Researcher: The binder covers a surface of the ATP-dependent Lon protease from Paracoccus hibiscisoli that combines short strands, loops and an aromatic helical patch.

The target sequence is: MVYEQEHIDRATALLAAIERGPTAQDLATAPLLVLWQAAVAQSTGLPLLWGCVAGHPLLRKGWIHTSPLIALGTDLGWARTRSRWYRLGTPLNEVEEKFSAHFEAKGPGSHYIPASLSDHAMPIVGERLHRALAEVRALLDGMIAE

The starting binder, a minibinder of 89 residues, is: MSEVEKVILDVLKKHGLSEDLREILAFMLLVFVLVAEEAKGNPEAREEFLDQLIDSAVDYFYRNFASESSNTEELKRELKRAVKKALRR

Predicted complex (target, then binder):
């Protein structure tokens, strides 16, 4: 597939940023996303994050879906989407596990607490998430290889 | 028992929740306050999180543990006010 130069330049910059990782300044200015969950948009097949965001002057406060997820830090302290870096706080599943353990009424289900995750996205974890990110990386690699 | 827990329980009791239901919602709220405190170095972000997470906890609670017919807007408002006041200390 042939891509416009602007798209190739963006993919090149994203791959370079992911290889380098975020700087301290990148993280200091990044919004914080809490109660987050990785998901795959059913319309695109691309991974994204759902969560509650604060500390960004241009983003809607509260519950958001991010642009496509490109990378996660190995310690899960940060994420890079197509649009920006995020600092990551407490994931949703940790809170759901605390609730389940405390009340004994529900097993370790993936019930998220906020307004529903869009019917158009499905939660994804573990090896499936790793593969989805590898596919995004391969897509970006293919864009610059032409 | 923290001051935040005390003020939450007082608001819930004023709104007529039974002891069992107060325990459930108070625990949810305390966990969410701890999540909001991840932004304590940025007071504006902390305020934004408290607003959103208190709403989310009350909505989740009424969907799963209490009557959905209740109007919860005054409860949310009073919880936000009480929790924010307690955290300023």
């Amino acid at each position: 597939m042939v891509y416009e130069q602007e798209h190739i330049d963006r993919a090149t910059a994203l791959l370079a940023a992911i290889e380098r990782g975020p700087t301290a300044q990148d993280l200091a200015t990044a919004p914080l996303l809490v109660l987050w969950q990785a998901a795959v948009a059913q319309s695109t097949g691309l991974p994204l994050l759902w969560g509650c965001v604060a500390g960004h002057p241009l983003l809607r406060k509260g519950w958001i879906h991010t642009s496509p997820l490109i990378a996660l830090g190995t310690d899960l302290g940060w994420a890079r989407t197509r649009s920006r870096w995020y600092r990551l706080g407490t994931p949703l599943n940790e809170v759901e596990e605390k609730f389940s353990a405390h009340f004994e009424a529900k097993g370790p289900g993936s019930h998220y607490i906020p307004a529903s995750l869009s019917d158009h996205a499905m939660p994804i974890v573990g090896e499936r998430l790793h593969r989805a990110l590898a596919e995004v990386r391969a897509l970006l690699d293919g864009m610059i290889a032409e | 028992m923290s001051e935040v827990e005390k003020v939450i329980l007082d608001v819930l009791k004023k709104h007529g929740l039974s002891e069992d239901l107060r325990e459930i919602l108070a625990f949810m709220l305390l966990v969410f306050v701890l999540v909001a405190e991840e932004a304590k170095g940025n007071p504006e972000a902390r305020e934004e999180f408290l607003d959103q997470l208190i709403d989310s906890a009350v909505d989740y609670f009424y969907r799963n543990f209490a009557s959905e017919s209740s109007n919860t807007e005054e409860l949310k408002r009073e919880l936000k006010r009480a929790v924010k006041k307690a955290l300023r200390r």

How does it sit?

Modeller: Every structure and binding outcome here is computed, not measured. The binder's second helix runs from target Phe103 and Phe99 to the loop at target Thr90. Its third helix crosses the strands bearing target Cys52, Ala54 and Trp63. Each step makes substitutions in the incumbent, the best binder so far.

Researcher: Comment on whether glutamate 38 to aspartate, alanine 45 to isoleucine, phenylalanine 49 to tyrosine and glutamine 52 to phenylalanine favour or disfavour binding.

Modeller: They strongly disfavour predicted binding, leaving no reliable pose. Binder Phe49 starts against target Leu32, Val34 and Ala54, a nonpolar patch that may not suit a hydroxyl. Phenylalanine at 52 could also crowd target Gly62.

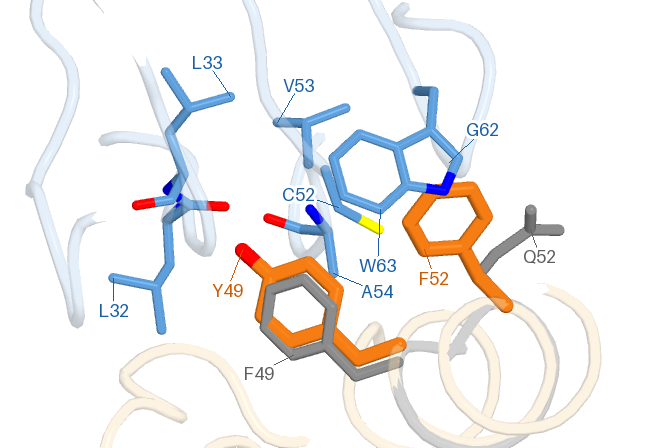
Phenylalanine 49 to tyrosine and glutamine 52 to phenylalanine, overlaid on the incumbent's pose near target Val34 and Cys52, with old side chains gray, new ones orange and target residues blue. The close-ups each come from a single predicted structure, whose polar contacts are dashed; the text counts only contacts that most of the models share.

Researcher: Tell me whether glutamate 23 to glutamine, phenylalanine 27 to tryptophan, phenylalanine 32 to valine and valine 35 to methionine affect binding.

Modeller: They seem to: predicted binding weakens greatly, and placement becomes uncertain. Binder Phe27 and Phe32 both meet target Phe99, while binder Val35 meets target Val34 and Leu35. Resizing all three plausibly spoils the hydrophobic fit.

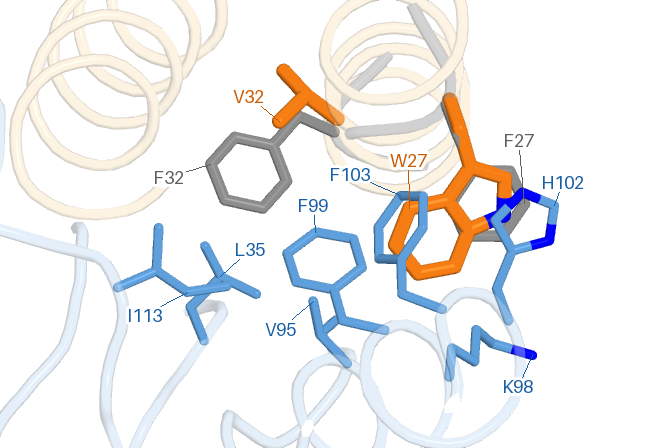
Phenylalanine 27 to tryptophan and phenylalanine 32 to valine, overlaid near target Leu35 and Phe99.

Researcher: Can isoleucine 24 to methionine, phenylalanine 27 to asparagine, glutamate 38 to methionine and glutamate 48 to aspartate be regarded as beneficial?

Modeller: No, they are predicted to be highly detrimental, with no dependable complex. Asparagine puts a polar group where a ring met target Phe99 and Phe103, and methionine cannot reproduce binder Glu38's hydrogen bonds to target Thr90. Either could matter.

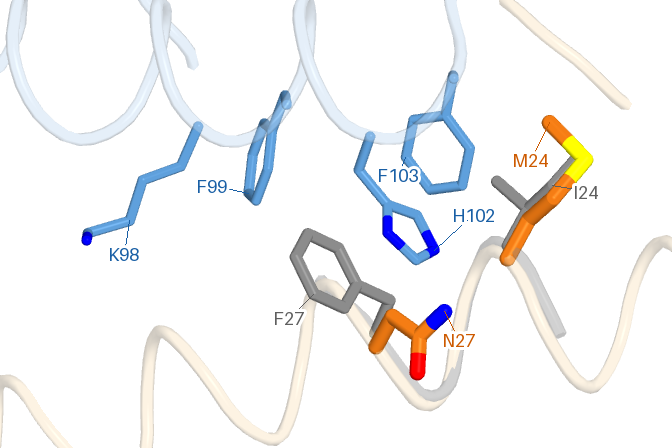
Phenylalanine 27 to asparagine and isoleucine 24 to methionine, overlaid near target Phe99 and Phe103.

Researcher: Do leucine 12 to phenylalanine, methionine 28 to phenylalanine, alanine 45 to aspartate and phenylalanine 49 to valine favour or disfavour binding?

Modeller: They heavily disfavour it in the model. Binder Asp45 gains a salt bridge to target Arg87, but binder Val49 only grazes the strands, and binder Glu38 loses its hydrogen bonds to target Thr90. The new charge pair apparently cannot compensate.

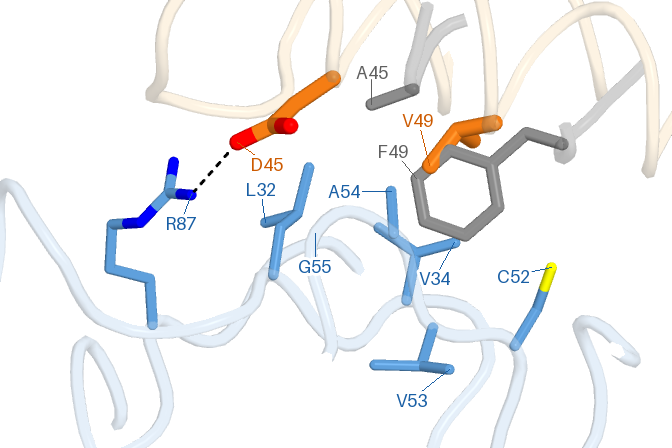
Phenylalanine 49 to valine and alanine 45 to aspartate, with target Val34, Ala54 and Arg87.

Researcher: Tell me whether phenylalanine 27 to methionine, valine 31 to isoleucine, glutamate 48 to isoleucine and phenylalanine 49 to leucine affect binding.

Modeller: Computed binding weakens sharply. Binder positions 27 and 31 keep their partners, and binder Leu49 covers less of the strands. Binder Ile48 gives up glutamate's hydrogen bond to the target Gly55 backbone and its contact with target Lys61, a site that probably prefers an acid.

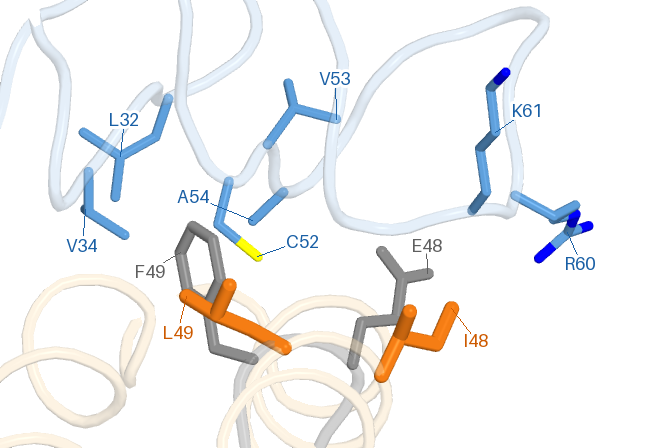
Phenylalanine 49 to leucine and glutamate 48 to isoleucine, with target Val34, Ala54 and Lys61.

Researcher: Can glutamate 38 to aspartate, phenylalanine 49 to leucine, tyrosine 60 to phenylalanine and asparagine 64 to arginine be regarded as beneficial?

Modeller: Yes, they are predicted to be beneficial, and this becomes the incumbent. Binder Asp38 keeps both hydrogen bonds to target Thr90 and adds contact with target Val34. Binder Phe60 moves from target Ile113 to Trp63 and Pro114, and binder Arg64 hydrogen-bonds to the target His111 backbone. Binder Leu49 still touches target Val34 and Ala54. The credit cannot be divided.

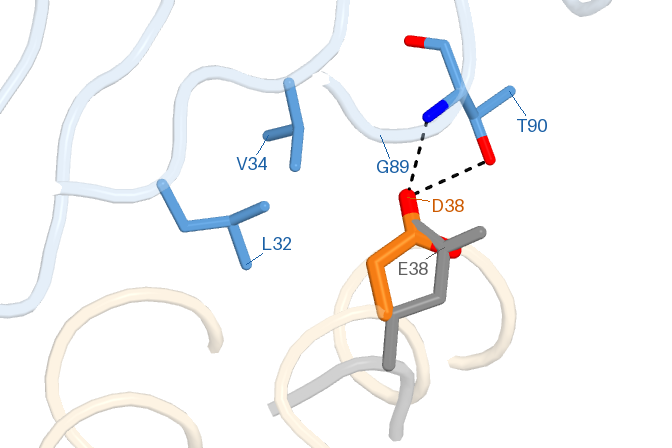
Glutamate 38 to aspartate, with target Val34, Gly89 and Thr90.

Researcher: Comment on whether aspartate 38 to alanine, alanine 45 to valine, leucine 53 to asparagine and phenylalanine 60 to glycine favour or disfavour binding.

Modeller: They strongly disfavour modelled binding, and no convincing pose emerges. Alanine removes the carboxylate that holds target Thr90, asparagine puts polarity against target Cys52, and glycine removes a ring while probably destabilising the helix.

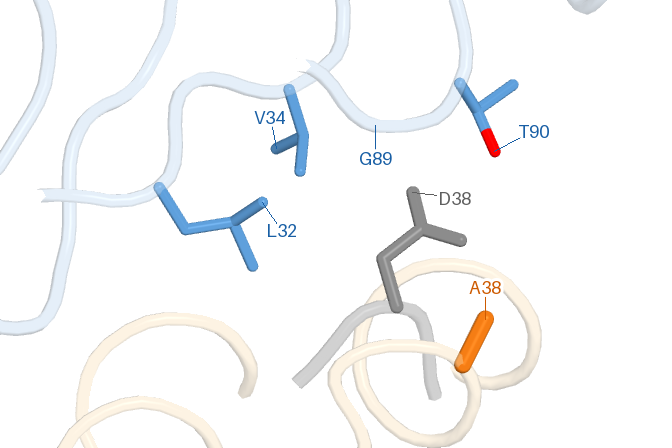
Aspartate 38 to alanine, overlaid near target Gly89 and Thr90.

Researcher: Do methionine 28 to glutamate, alanine 39 to isoleucine, phenylalanine 60 to isoleucine and arginine 63 to threonine affect binding?

Modeller: They seem to: predicted binding is much weaker. Binder Glu28 hydrogen-bonds to target Tyr112, but places a charge against target Phe99. Binder Ile60 trades target Trp63 for Tyr112. Binder Ile39 settles on target Leu32 while neighbouring Asp38 loses its bond to the target Thr90 backbone, perhaps through displacement.

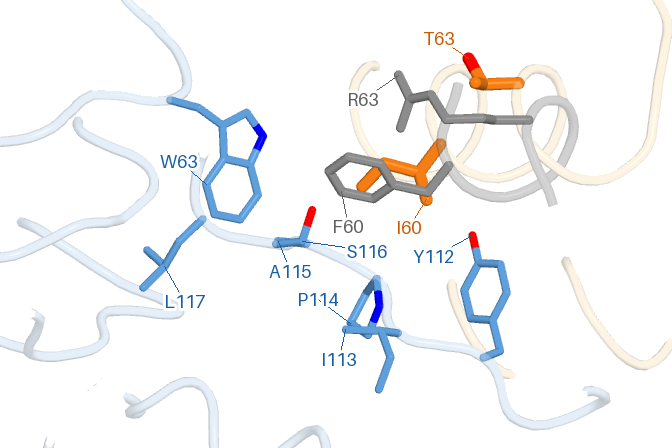
Phenylalanine 60 to isoleucine and arginine 63 to threonine, with target Trp63, Tyr112 and Pro114.

Researcher: Are phenylalanine 27 to leucine, alanine 39 to valine, glutamate 48 to arginine and arginine 64 to histidine beneficial?

Modeller: No, the prediction is severely detrimental, without a trustworthy pose. Binder Arg48 would bring positive charge to target Lys61, where glutamate sat, so repulsion is plausible. The arginine that reached target His111 also goes.

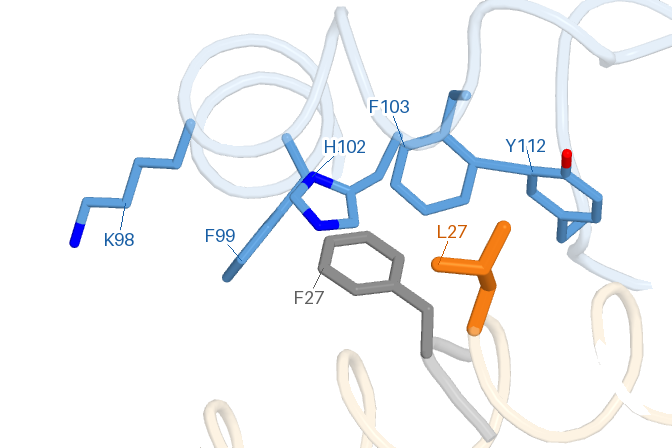
Phenylalanine 27 to leucine, with target Phe99, His102 and Phe103.

Researcher: Do phenylalanine 27 to leucine, leucine 49 to aspartate, leucine 53 to phenylalanine and phenylalanine 60 to leucine favour or disfavour binding?

Modeller: They markedly disfavour computed binding, leaving the pose unresolved. Binder Asp49 would bury a charge against target Val34 and Ala54, and binder Phe53 may crowd target Cys52. Leucine 27 recurs, but never alone, so its effect is unclear.

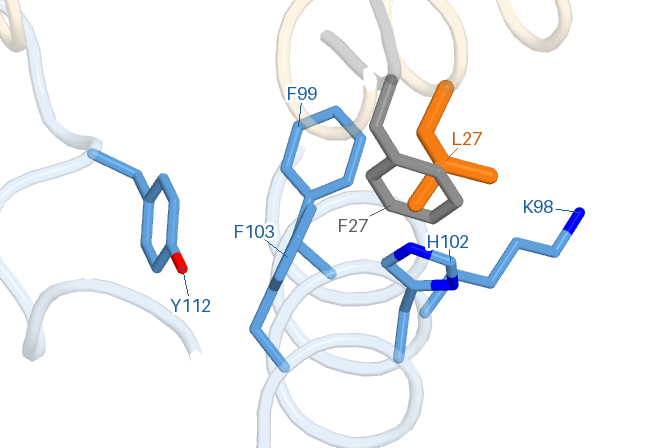
Phenylalanine 27 to leucine, with target Lys98, Phe99 and Phe103.

Researcher: Tell me whether methionine 28 to glutamate, aspartate 38 to serine, glutamate 48 to alanine and phenylalanine 60 to isoleucine affect binding.

Modeller: Predicted binding weakens greatly, with no credible placement. The binder loses the acids that hydrogen-bond to target Thr90 and Gly55 and gains one facing target Phe99, probably a poor redistribution of charge.

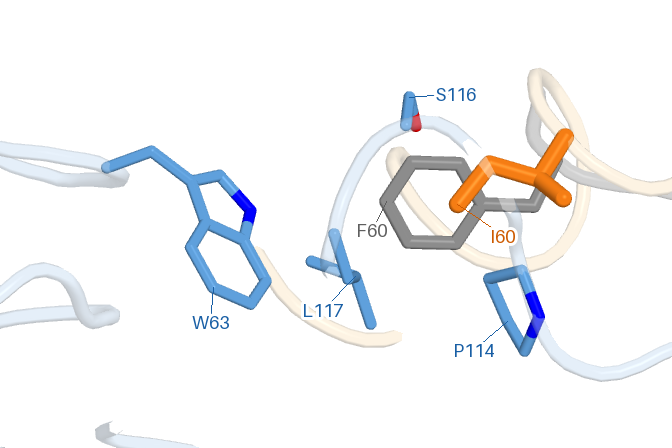
Phenylalanine 60 to isoleucine, overlaid near target Trp63 and Pro114.

Researcher: Can methionine 28 to isoleucine, alanine 45 to isoleucine, glutamine 52 to threonine and serine 56 to threonine be regarded as beneficial?

Modeller: Yes, the model finds them beneficial, and they enter the incumbent. Binder Ile28 keeps target Phe99 and exchanges Tyr112 for Phe103, while binder Ile45 firms up a glancing contact with target Ala54. The threonines preserve contacts with target Cys52, Gly62 and Trp63, including the hydrogen bond to Trp63. Binder Asp51 gains a salt bridge to target Lys61. Together, the compact branched side chains may seat the helices more snugly.

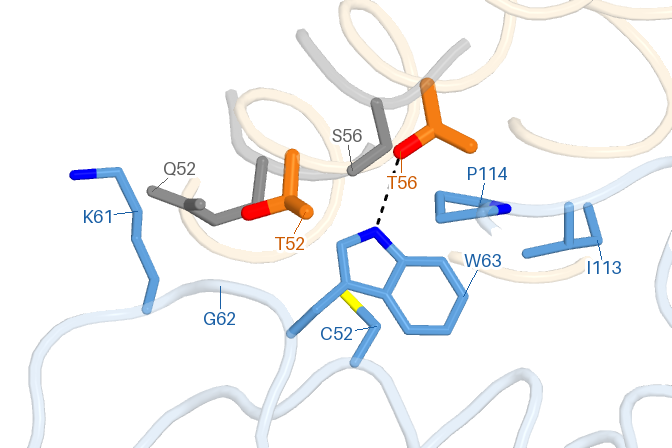
Glutamine 52 to threonine and serine 56 to threonine, with target Cys52, Gly62 and Trp63.

Researcher: Comment on whether alanine 39 to glutamine, isoleucine 45 to tyrosine, arginine 64 to tyrosine and phenylalanine 65 to glutamate favour or disfavour binding.

Modeller: They disfavour predicted binding. Binder Tyr45 hydrogen-bonds to the target Ala30 backbone, and binder Glu65 leaves target Phe103 to bond with Tyr112. However, as binder Gln39 meets target Leu32, binder Asp38 again loses its bond to the target Thr90 backbone, which may outweigh the additions.

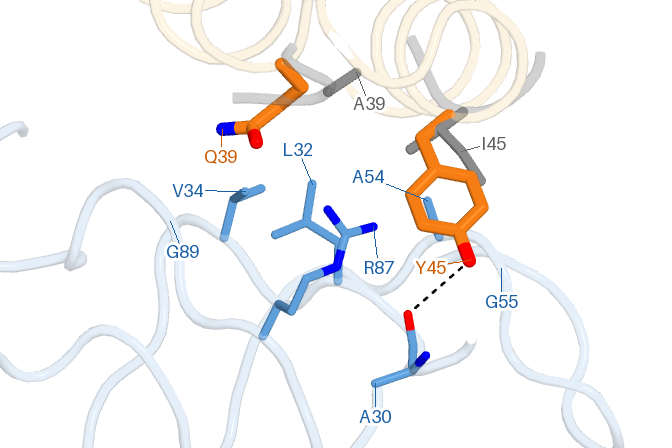
Isoleucine 45 to tyrosine and alanine 39 to glutamine, with target Ala30, Leu32 and Ala54.

Researcher: Do valine 31 to alanine, phenylalanine 32 to leucine, aspartate 38 to methionine and arginine 63 to glutamate affect binding?

Modeller: They seem to: modelled binding falls steeply. Binder Ala31 loses target Val95, and binder Leu32 only brushes target Leu35 and Phe99, suggesting an underfilled interface. Hydrogen bonds from binder positions 38 and 63 to target Thr90 and His111 also disappear.

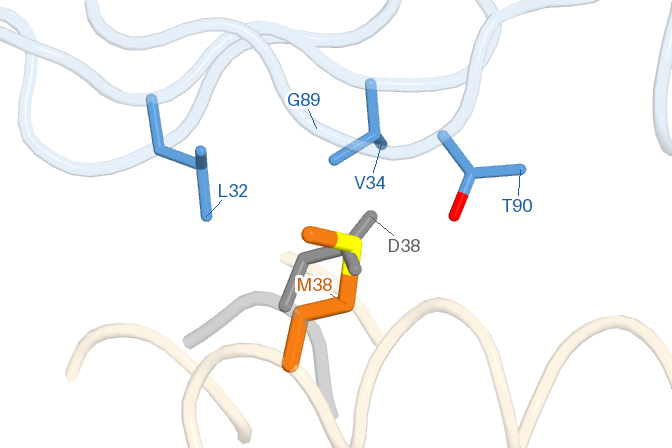
Aspartate 38 to methionine, with target Val34, Gly89 and Thr90.

Researcher: Are isoleucine 24 to glycine, valine 35 to threonine, leucine 53 to isoleucine and phenylalanine 60 to tyrosine beneficial?

Modeller: No, they are expected to be detrimental to binding. Binder Gly24 nearly loses target Phe103, binder Thr35 loses target Val34, and binder Ile53 only skims target Leu35 and Cys52. Binder Tyr60 keeps the ring's current partners, target Phe99 and Tyr112, so thinner packing elsewhere is the likelier cause.

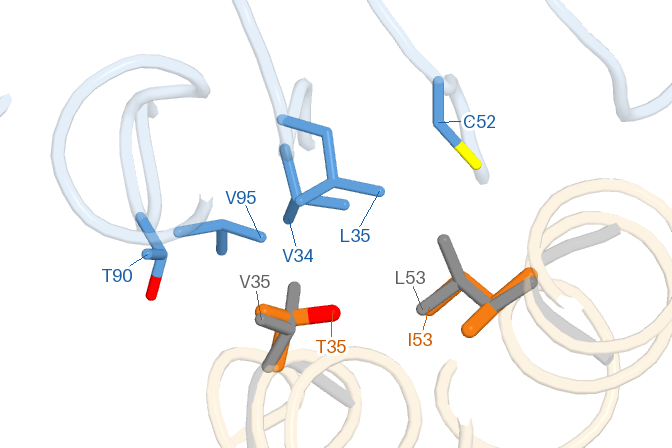
Valine 35 to threonine and leucine 53 to isoleucine, with target Val34, Leu35 and Cys52.

Researcher: Do phenylalanine 27 to lysine, valine 31 to proline, isoleucine 45 to leucine and glutamate 48 to histidine favour or disfavour binding?

Modeller: They strongly disfavour it in the prediction. Binder Lys27 leaves target Phe99 and Phe103 and approaches the like-charged target Lys106. Proline may distort the second helix, and binder His48 loses target Gly55 and Lys61.

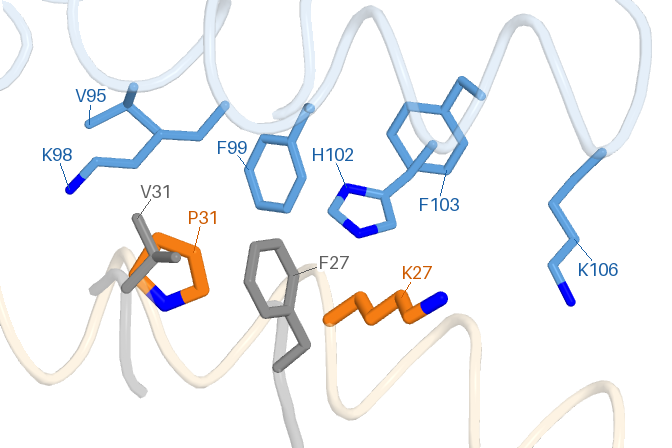
Phenylalanine 27 to lysine and valine 31 to proline, with target Phe99, Phe103 and Lys106.

Researcher: Tell me whether phenylalanine 27 to valine, glutamate 48 to aspartate, phenylalanine 60 to isoleucine and arginine 63 to proline affect binding.

Modeller: They don't appear to: predicted binding is about level, and the incumbent stays. Binder Val27 retains target His102 and Phe103, and binder Ile60 shifts to target Pro114. Binder Asp48 forms a salt bridge with target Lys61, possibly offsetting the lost bonds to target Gly55 and His111.

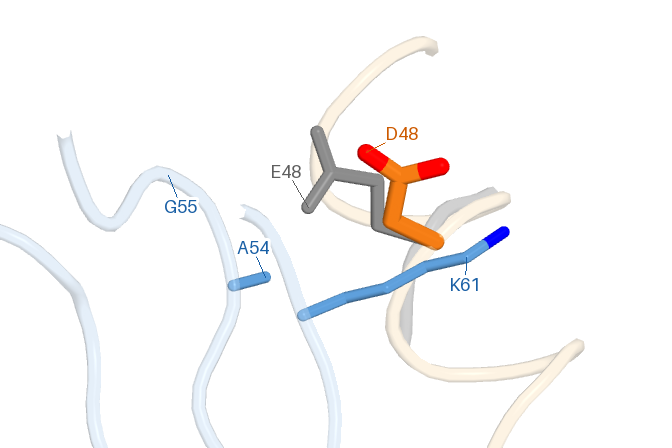
Glutamate 48 to aspartate, with target Ala54, Gly55 and Lys61.

Researcher: Can valine 31 to asparagine, valine 35 to threonine, arginine 63 to histidine and phenylalanine 65 to leucine be regarded as beneficial?

Modeller: No, they are predicted to be inconsequential, so none is kept. Binder Asn31 trades target Val95 for a hydrogen bond to target Lys98, and binder Thr35, shaped like valine, holds target Val34 and Leu35. Binder positions 63 and 65 lose target His111 and Phe103, suggesting those contacts are dispensable.

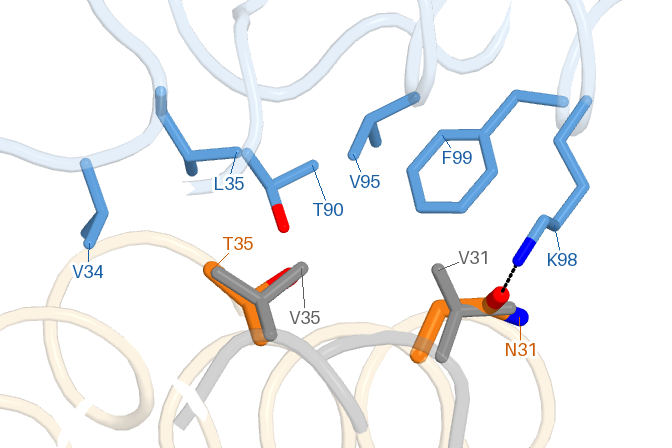
Valine 35 to threonine and valine 31 to asparagine, with target Val34, Leu35 and Lys98.

Researcher: Comment on whether isoleucine 45 to threonine, leucine 49 to tryptophan, aspartate 51 to tyrosine and arginine 64 to isoleucine favour or disfavour binding.

Modeller: They greatly disfavour computed binding, and no reliable pose remains. Tryptophan may be too bulky against target Val34 and Ala54, and binder Tyr51 cannot form the salt bridge to target Lys61.

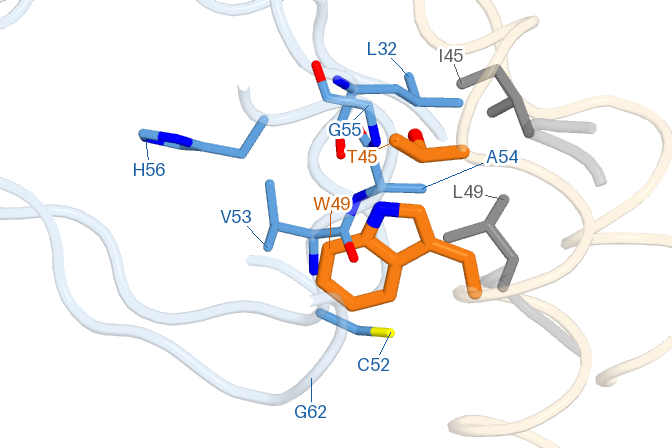
Leucine 49 to tryptophan and isoleucine 45 to threonine, overlaid near target Leu32, Cys52 and Ala54.

Researcher: Which design is best overall?

Modeller: The incumbent carrying Ile28, Asp38, Ile45, Leu49, Thr52, Thr56, Phe60 and Arg64. It is predicted to bind better than the start, through a confidently modelled interface.

Its sequence is: MSEVEKVILDVLKKHGLSEDLREILAFILLVFVLVAEDAKGNPEIREELLDTLIDTAVDFFYRRFASESSNTEELKRELKRAVKKALRR

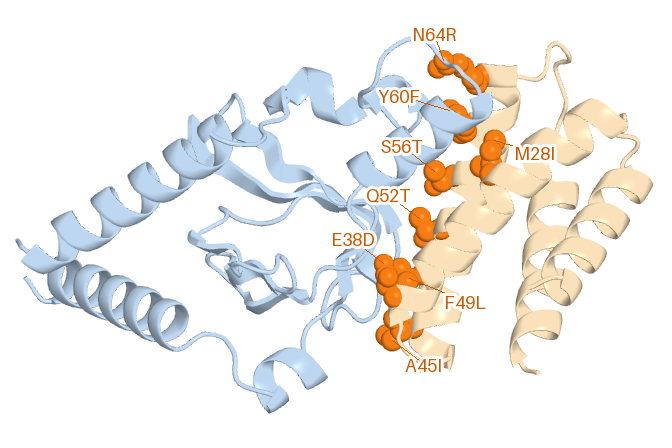
The final complex, with the target pale blue, the binder pale orange and side chains that differ from the start as orange spheres.

Researcher: What does this target want from a binder?

Modeller: With substitutions always grouped, preferences at single positions are inferences. The predictions favour nonpolar binder residues at 24, 27, 28 and 32 against the patch around target Phe99 and Phe103, and valine-sized residues at 31 and 35. Over the strands they favour isoleucine at 45, leucine at 49 and 53, and threonine at 52 and 56. They also favour aspartate at 38, bonded to target Thr90, and acids at 48 and 51 beside target Lys61. Binder positions 60, 63 and 65 appear more forgiving, and 27 can shrink to valine.

The predictions argue against charges on the hydrophobic patches, positive charge facing target Lys61, side chains at binder 49 that are very small or larger than phenylalanine, and enlarging binder Ala39. Above all, they disfavour loosening the hold on target Thr90, even in exchange for new contacts elsewhere.